The target is a stress responsive alpha/beta barrel protein from Actinomycetes.

Target sequence: MIVHTLLYKFPESAAKAEVDEFFSAMRKVAMGTGLVHRFDLKPHLALPADQGARGLTAATIVQFSTENLAALQKFSELPEVFDFITDWKARLDFEAAYANHEALDV

Starting minibinder sequence: SLLKNYKKALKIAEKTAKLAPKGLVSPDNTFLAFKGMFFAFYAYRREVKSSPKSSGADKKLLEKVAKKYKRKAKKIKKALRKQGEKPL

In silico complex, binder last:
Amino acid sequence: MIVHTLLYKFPESAAKAEVDEFFSAMRKVAMGTGLVHRFDLKPHLALPADQGARGLTAATIVQFSTENLAALQKFSELPEVFDFITDWKARLDFEAAYANHEALDV
Amino acid sequence: SLLKNYKKALKIAEKTAKLAPKGLVSPDNTFLAFKGMFFAFYAYRREVKSSPKSSGADKKLLEKVAKKYKRKAKKIKKALRKQGEKPL
Repeated sequence: MIVHTLLYKFPESAAKAEVDEFFSAMRKVAMGTGLVHRFDLKPHLALPADQGARGLTAATIVQFSTENLAALQKFSELPEVFDFITDWKARLDFEAAYANHEALDV
Repeated sequence: SLLKNYKKALKIAEKTAKLAPKGLVSPDNTFLAFKGMFFAFYAYRREVKSSPKSSGADKKLLEKVAKKYKRKAKKIKKALRKQGEKPL
């Protein structure tokens, strides 16, 4: 089981309602491919220490899993996935970072 | 007008979609051309849908314009996808 972890940061101009719409639509697109087993999303938990952080803080973490790396590669090549993220990046101007990793012990 | 602004952005996106596969436009500029057309189309669409003075002819024109927009948007996004490695 492989996990794709995403960290999103939104500009101040991105309305909360539009950000919520983005993640709701992302869940539907990702799960609708048949390649994604889990889709988890959590907001950043703010700390006072964030004000002095030398690193970047994100607004939202998203994790989804695929059976293996080949399934994740296939997912990344789907035109509907590319079109989805391209449309929403135009709309929201978000920044994202991602990592592909093995599932954590549960 | 917002329709005229959209038609200008559409022409830029159409030209960009032809040039991008030839390596004559960067991926960043291909995306910016798409984004410009995207915003211009949705501004026009919002004007037609929100105006109390929109006629049946105005709405029929929007349907025609929207059908063309969807087709042209697919073309430039395909050109962008072939330039880039991933959307993830």

Every structure and every change in binding described here is a computed prediction, not a measurement.

## Candidate 1: Phe34Ile + Lys35Gly

Both mutations fall in the binder's second helix, where Phe34 rests against target Thr86, Asp87 and Ala90, and Lys35 touches target Ala90 and forms a salt bridge with Asp93. Relative to the starting design, predicted binding deteriorates sharply. The model can no longer place the binder reliably. Lost packing, a lost charge pair and glycine's low helix propensity may all contribute. The starting design remains the parent sequence, the best so far and the basis for the next candidate.

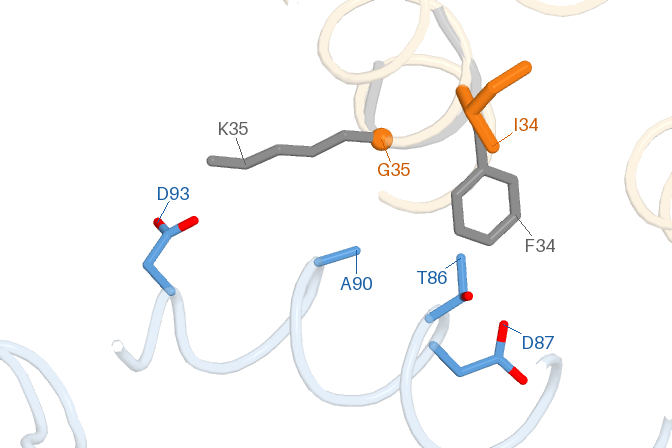
Phe34Ile + Lys35Gly is laid onto the parent's pose, with old side chains gray, new ones orange, and target Thr86, Asp87, Ala90 and Asp93 blue. In every panel, a dashed line is a polar contact in that particular model; a bond that most other predictions lack is treated as absent in the text.

## Candidate 2: Phe39Gln

Binder Phe39, also in the second helix, lies against target Ala90. Per the model, Phe39Gln probably boosts affinity for the target. Glutamine forms a hydrogen bond with the backbone of that alanine, suggesting that a polar amide suits this spot better than a nonpolar ring. The mutation joins the parent sequence.

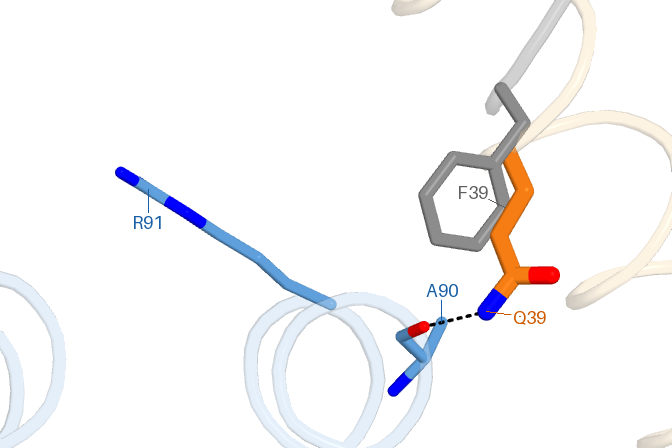
Phe39Gln is shown beside target Ala90 and Arg91.

## Candidate 3: Phe38Met

The neighboring binder residue, Phe38, contacts target Asp87, Ala90 and Arg91. Predicted affinity following Phe38Met turns out lower. No dependable bound arrangement emerges, so contacts cannot explain the loss, although a flexible methionine may be costly to hold in place. The parent sequence stands.

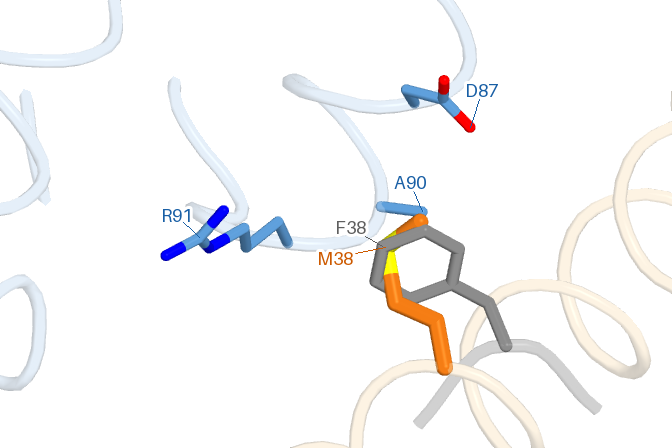
Phe38Met appears with target Asp87, Ala90 and Arg91.

## Candidate 4: Glu85Phe

Glu85, in the binder's C-terminal loop, leans on target Phe82. With phenylalanine in its place, predicted binding improves on that of the parent sequence. The new ring meets target Phe82 and Lys89, and binder Pro87 also gains contact with Phe82. An aromatic side chain plausibly covers this nonpolar surface better than a carboxylate does. Glu85Phe is carried forward.

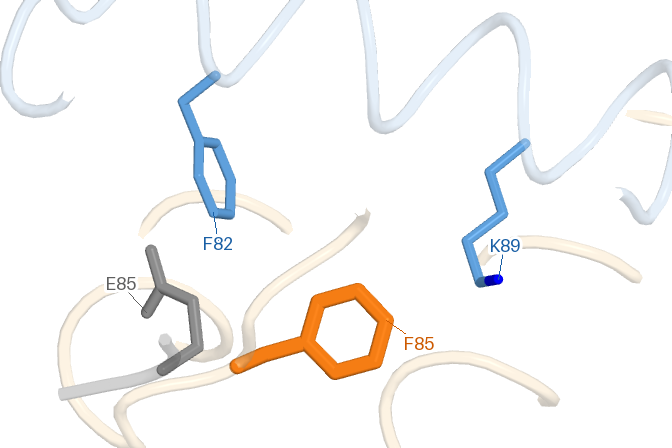
Glu85Phe is shown with target Phe82 and Lys89.

## Candidate 5: Pro87Asn

In the same loop, binder Pro87 sits against target Phe82, Ile85 and Thr86. The model indicates that Pro87Asn probably lowers affinity. Asparagine only grazes target Ile85. Proline likely supplies both a nonpolar surface and a backbone restraint that steadies the loop, and it is retained.

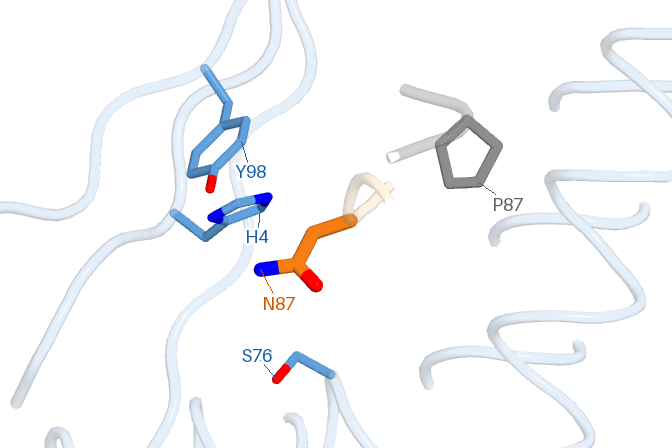
Pro87Asn is drawn with the old binder laid onto the new pose, alongside target His4, Ser76 and Tyr98.

## Candidate 6: Lys77Asn

Lys77, in the binder's third helix, touches target Thr86 and forms a salt bridge with Asp87. Computed affinity after Lys77Asn turns out much lower. Asparagine contacts target Asp83 and hydrogen-bonds to Asp87, while binder Arg81 gains a salt bridge to Asp83. These gains apparently cannot replace lysine, whose charge or long hydrocarbon stem may be what is missed. The mutation is dropped.

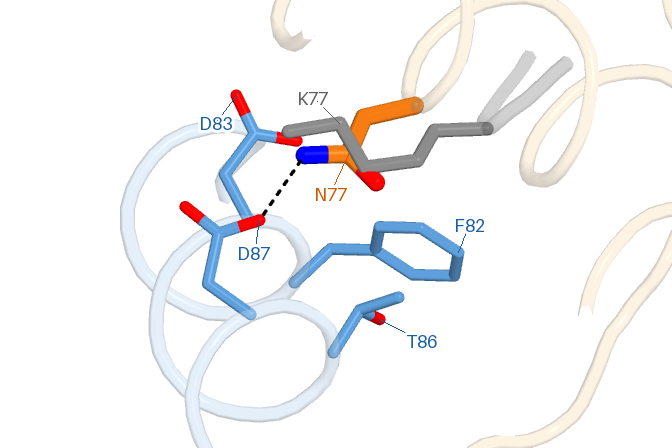
Lys77Asn is shown among target Phe82, Asp83, Thr86 and Asp87.

## Candidate 7: Phe31Arg + Arg81Lys

Phe31, in the binder's second helix, covers target Thr86, Lys89 and Ala90, while Arg81, in its third, meets target Pro79 and Phe82. Relative to the parent sequence, modelled binding deteriorates greatly. The binder's placement becomes uncertain. Trading a ring for a positive charge near target Lys89 is a plausible cause, but the effects of the two mutations cannot be separated. Neither is kept.

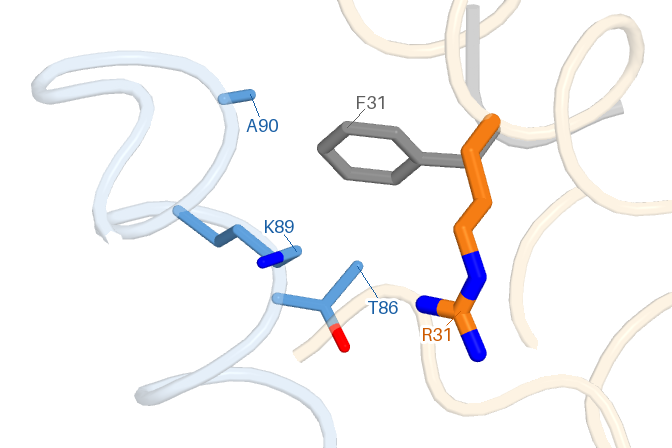
Phe31Arg is laid onto the parent's pose beside target Thr86, Lys89 and Ala90.

## Candidate 8: Phe38Val + Glu63Lys

Binder Phe38 lies against target Asp87, Ala90 and Arg91, whereas Glu63, in the binder's third helix, has no lasting contact with the target. Per the model, the pair probably boosts affinity by a wide margin.

Valine keeps contact with target Ala90 and Arg91, and binder Lys63 stays off the interface. Farther along the second helix, binder Tyr42 now meets target Arg91 and binder Arg46 forms a salt bridge with target Glu18, although binder Arg45 comes near the like charge of Arg91. The smaller valine may let the helix settle closer, but a contribution from the charge reversal cannot be excluded. Both mutations enter the parent sequence.

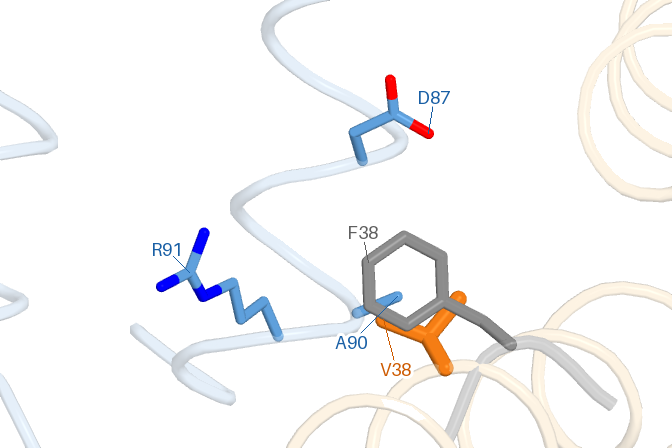
Phe38Val appears beside target Asp87, Ala90 and Arg91.

## Candidate 9: Pro87Asn

Pro87Asn now recurs in the updated parent sequence, where the proline contacts target Phe82 and Ile85. Predicted affinity turns out far lower. Asparagine holds on to target Ile85 and adds a hydrogen bond to Thr86, but loses Phe82. The polar bond seems a poor exchange for proline's packing and rigidity, and proline stays.

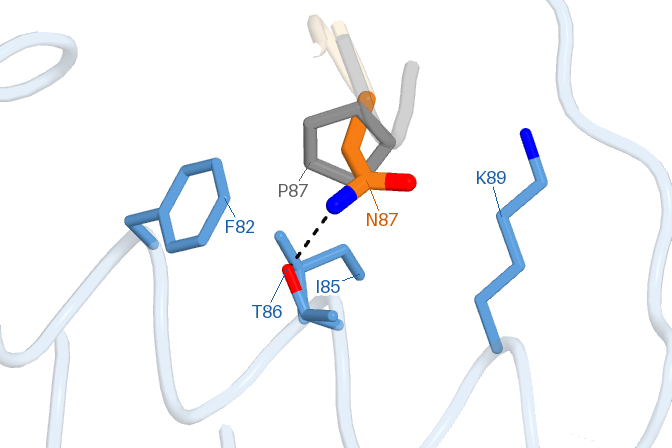
Pro87Asn is shown with target Phe82, Ile85, Thr86 and Lys89.

## Candidate 10: Phe85Ile

In the parent sequence, the loop residue Phe85 rests on target Phe82. With isoleucine substituted, predicted binding deteriorates markedly. The branched side chain scarcely reaches the target ring, which suggests that hydrophobicity is insufficient without phenylalanine's length or flat face. The candidate is set aside.

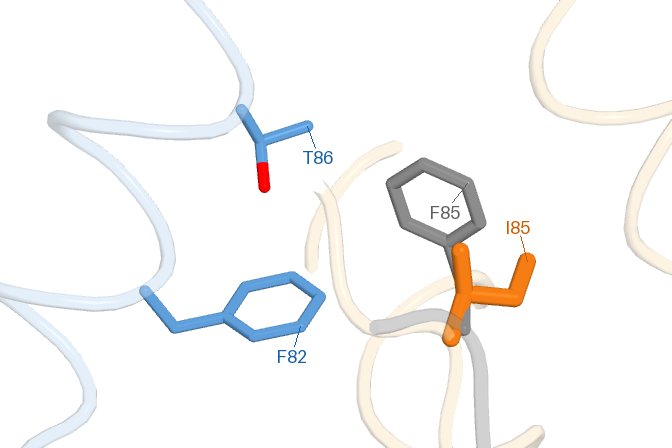
Phe85Ile is drawn next to target Phe82 and Thr86.

## Candidate 11: Phe85Lys

Here lysine replaces the same binder ring that lies on target Phe82. According to the model, Phe85Lys probably lowers affinity a great deal. Lysine makes only glancing contact with Phe82, and binder Lys77 loses target Thr86, though binder Tyr42 gains a hydrogen bond to target Arg91. Glutamate, isoleucine and lysine all trail phenylalanine here, pointing to a preference for aromatic packing. Phe85 remains.

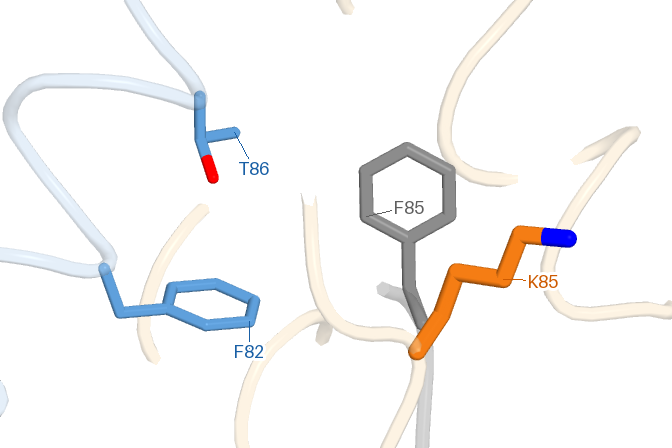
Phe85Lys is shown near target Phe82 and Thr86.

## Candidate 12: Lys77Arg

Binder Lys77 now lies along target Asp83, Thr86 and Asp87, forming a salt bridge with the last. Expected affinity following Lys77Arg turns out essentially unchanged. Arginine preserves these contacts and adds a salt bridge to Asp83. The extra charge pair may gain little because charged groups must shed water to meet. The parent sequence keeps lysine.

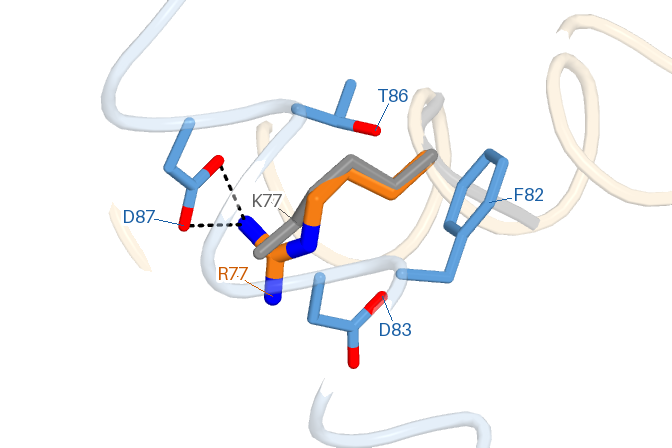
Lys77Arg appears among target Phe82, Asp83, Thr86 and Asp87.

## Candidate 13: Lys7Glu + Leu88His

Lys7, in the binder's first helix, makes no persistent target contact, while its terminal Leu88 nestles against target Ile85 and Tyr98. Relative to the parent sequence, computed binding deteriorates. Glu7 likewise finds no partner, and histidine leaves Tyr98, merely brushing target Ile85 and Lys89. Binder Lys77 gains a salt bridge to target Asp83. Lost hydrophobic packing is the likelier explanation, although neither mutation is tested alone. Both are discarded.

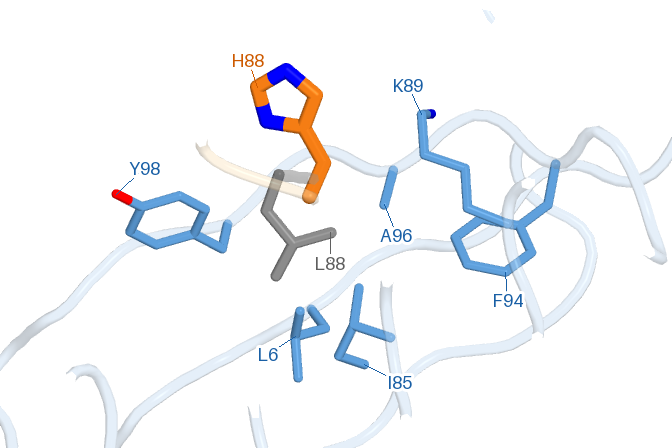
Leu88His is shown with target Leu6, Ile85, Lys89, Phe94, Ala96 and Tyr98.

## Candidate 14: Val38Ile

Binder Val38 fits against target Ala90 and Arg91. Per the model, Val38Ile probably reduces affinity. Isoleucine touches the same residues, so the contacts do not account for the difference. Its extra carbon may crowd a closely fitting helix, consistent with the weaker predictions for designs carrying phenylalanine or methionine here. Valine is retained.

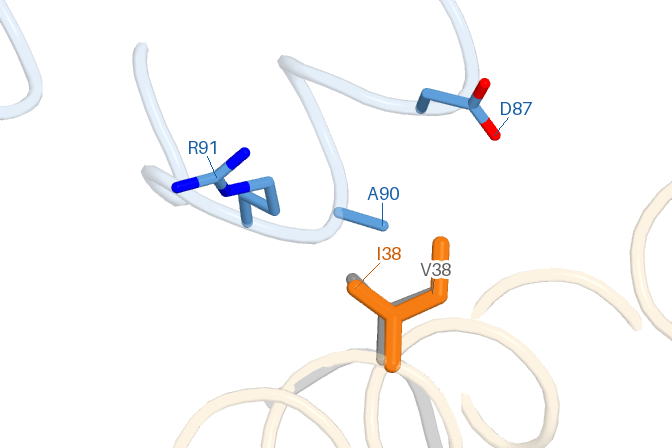
Val38Ile is drawn beside target Asp87, Ala90 and Arg91.

## Candidate 15: Thr16Ile

Thr16 sits in the binder's first helix, with no regular partner on the target. Predicted affinity after Thr16Ile is about the same. Isoleucine also stays clear of the target, which likely explains the neutral result. The mutation is not adopted.

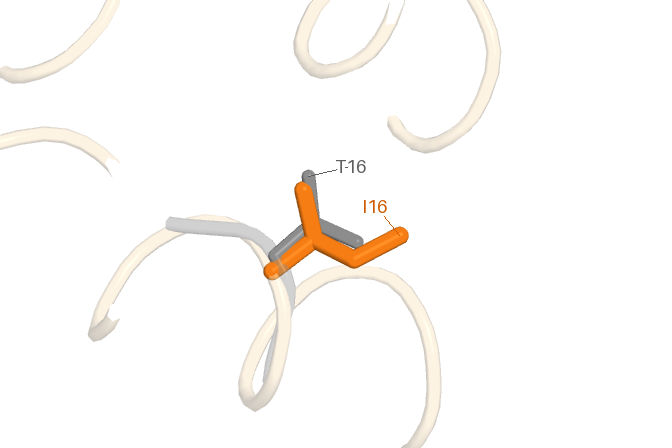
Thr16Ile is shown with no target residue close enough to draw.

## Candidate 16: Lys77Ile

This mutation replaces the binder lysine that contacts target Asp83 and Thr86 and pairs with Asp87. Relative to the parent sequence, predicted binding persists nearly unchanged. Isoleucine has no salt bridge but packs against target Phe82, Asp83 and Asp87. Target Thr86 gains contact with binder Phe85 and loses it with binder Phe34, and binder Tyr42 hydrogen-bonds to target Arg91.

Lysine stays, yet its charge appears dispensable. Lysine, arginine and isoleucine all offer hydrocarbon surface that asparagine largely lacks, which may explain why only asparagine fares poorly.

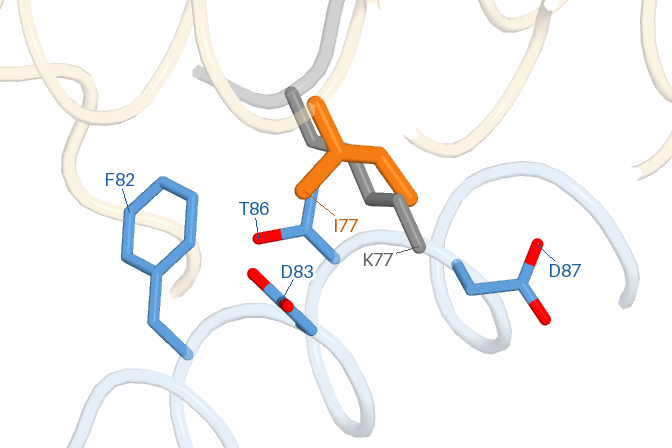
Lys77Ile appears with target Phe82, Asp83, Thr86 and Asp87.

## Candidate 17: Phe34Val

Binder Phe34 reaches from the second helix to target Thr86 and Ala90. Modelled affinity following Phe34Val turns out lower. Valine makes no sustained contact with the target, presumably because it is too short to span the gap. Phenylalanine is kept.

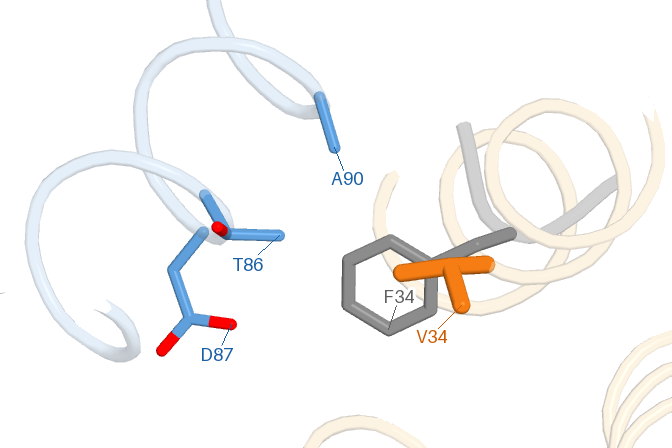
Phe34Val is shown with target Thr86, Asp87 and Ala90.

## What the target favors

The best design overall is candidate 8, which carries Phe38Val + Phe39Gln + Glu63Lys + Glu85Phe. It is predicted to bind far better than the starting design, with a confidently modelled interface.

Final sequence: SLLKNYKKALKIAEKTAKLAPKGLVSPDNTFLAFKGMVQAFYAYRREVKSSPKSSGADKKLLKKVAKKYKRKAKKIKKALRKQGFKPL

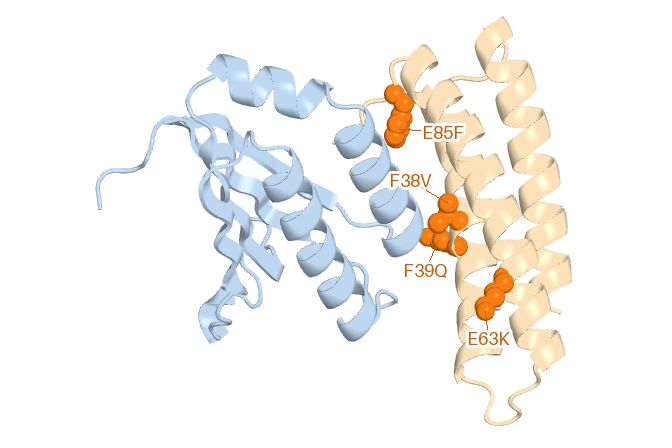
The final complex is shown with the target pale blue, the binder pale orange, and side chains that differ from the start as orange spheres.

The predictions favor a binder that covers the target's helical surface from Phe82 to Arg91 with side chains sized to each spot. On the binder's second helix, this means phenylalanine at 34, a compact valine at 38, and glutamine at 39 to hydrogen-bond with the backbone of target Ala90. Binder Phe31 and Lys35 also appear worth keeping, though each is changed only alongside another mutation. Binder Tyr42 and Arg46 extend the modelled interface to target Arg91 and Glu18, but are not themselves varied.

Around target Phe82, Ile85 and Tyr98, the predictions favor a nonpolar binder loop, with an aromatic ring at 85, proline at 87 and probably leucine at 88. Binder position 77 accepts lysine, arginine or isoleucine, so packing seems to matter more there than charge. The predictions disfavor a short polar residue at 77, side chains larger than valine at 38, loss of the rings at 34 and 85, and polar replacements in the loop's contact positions.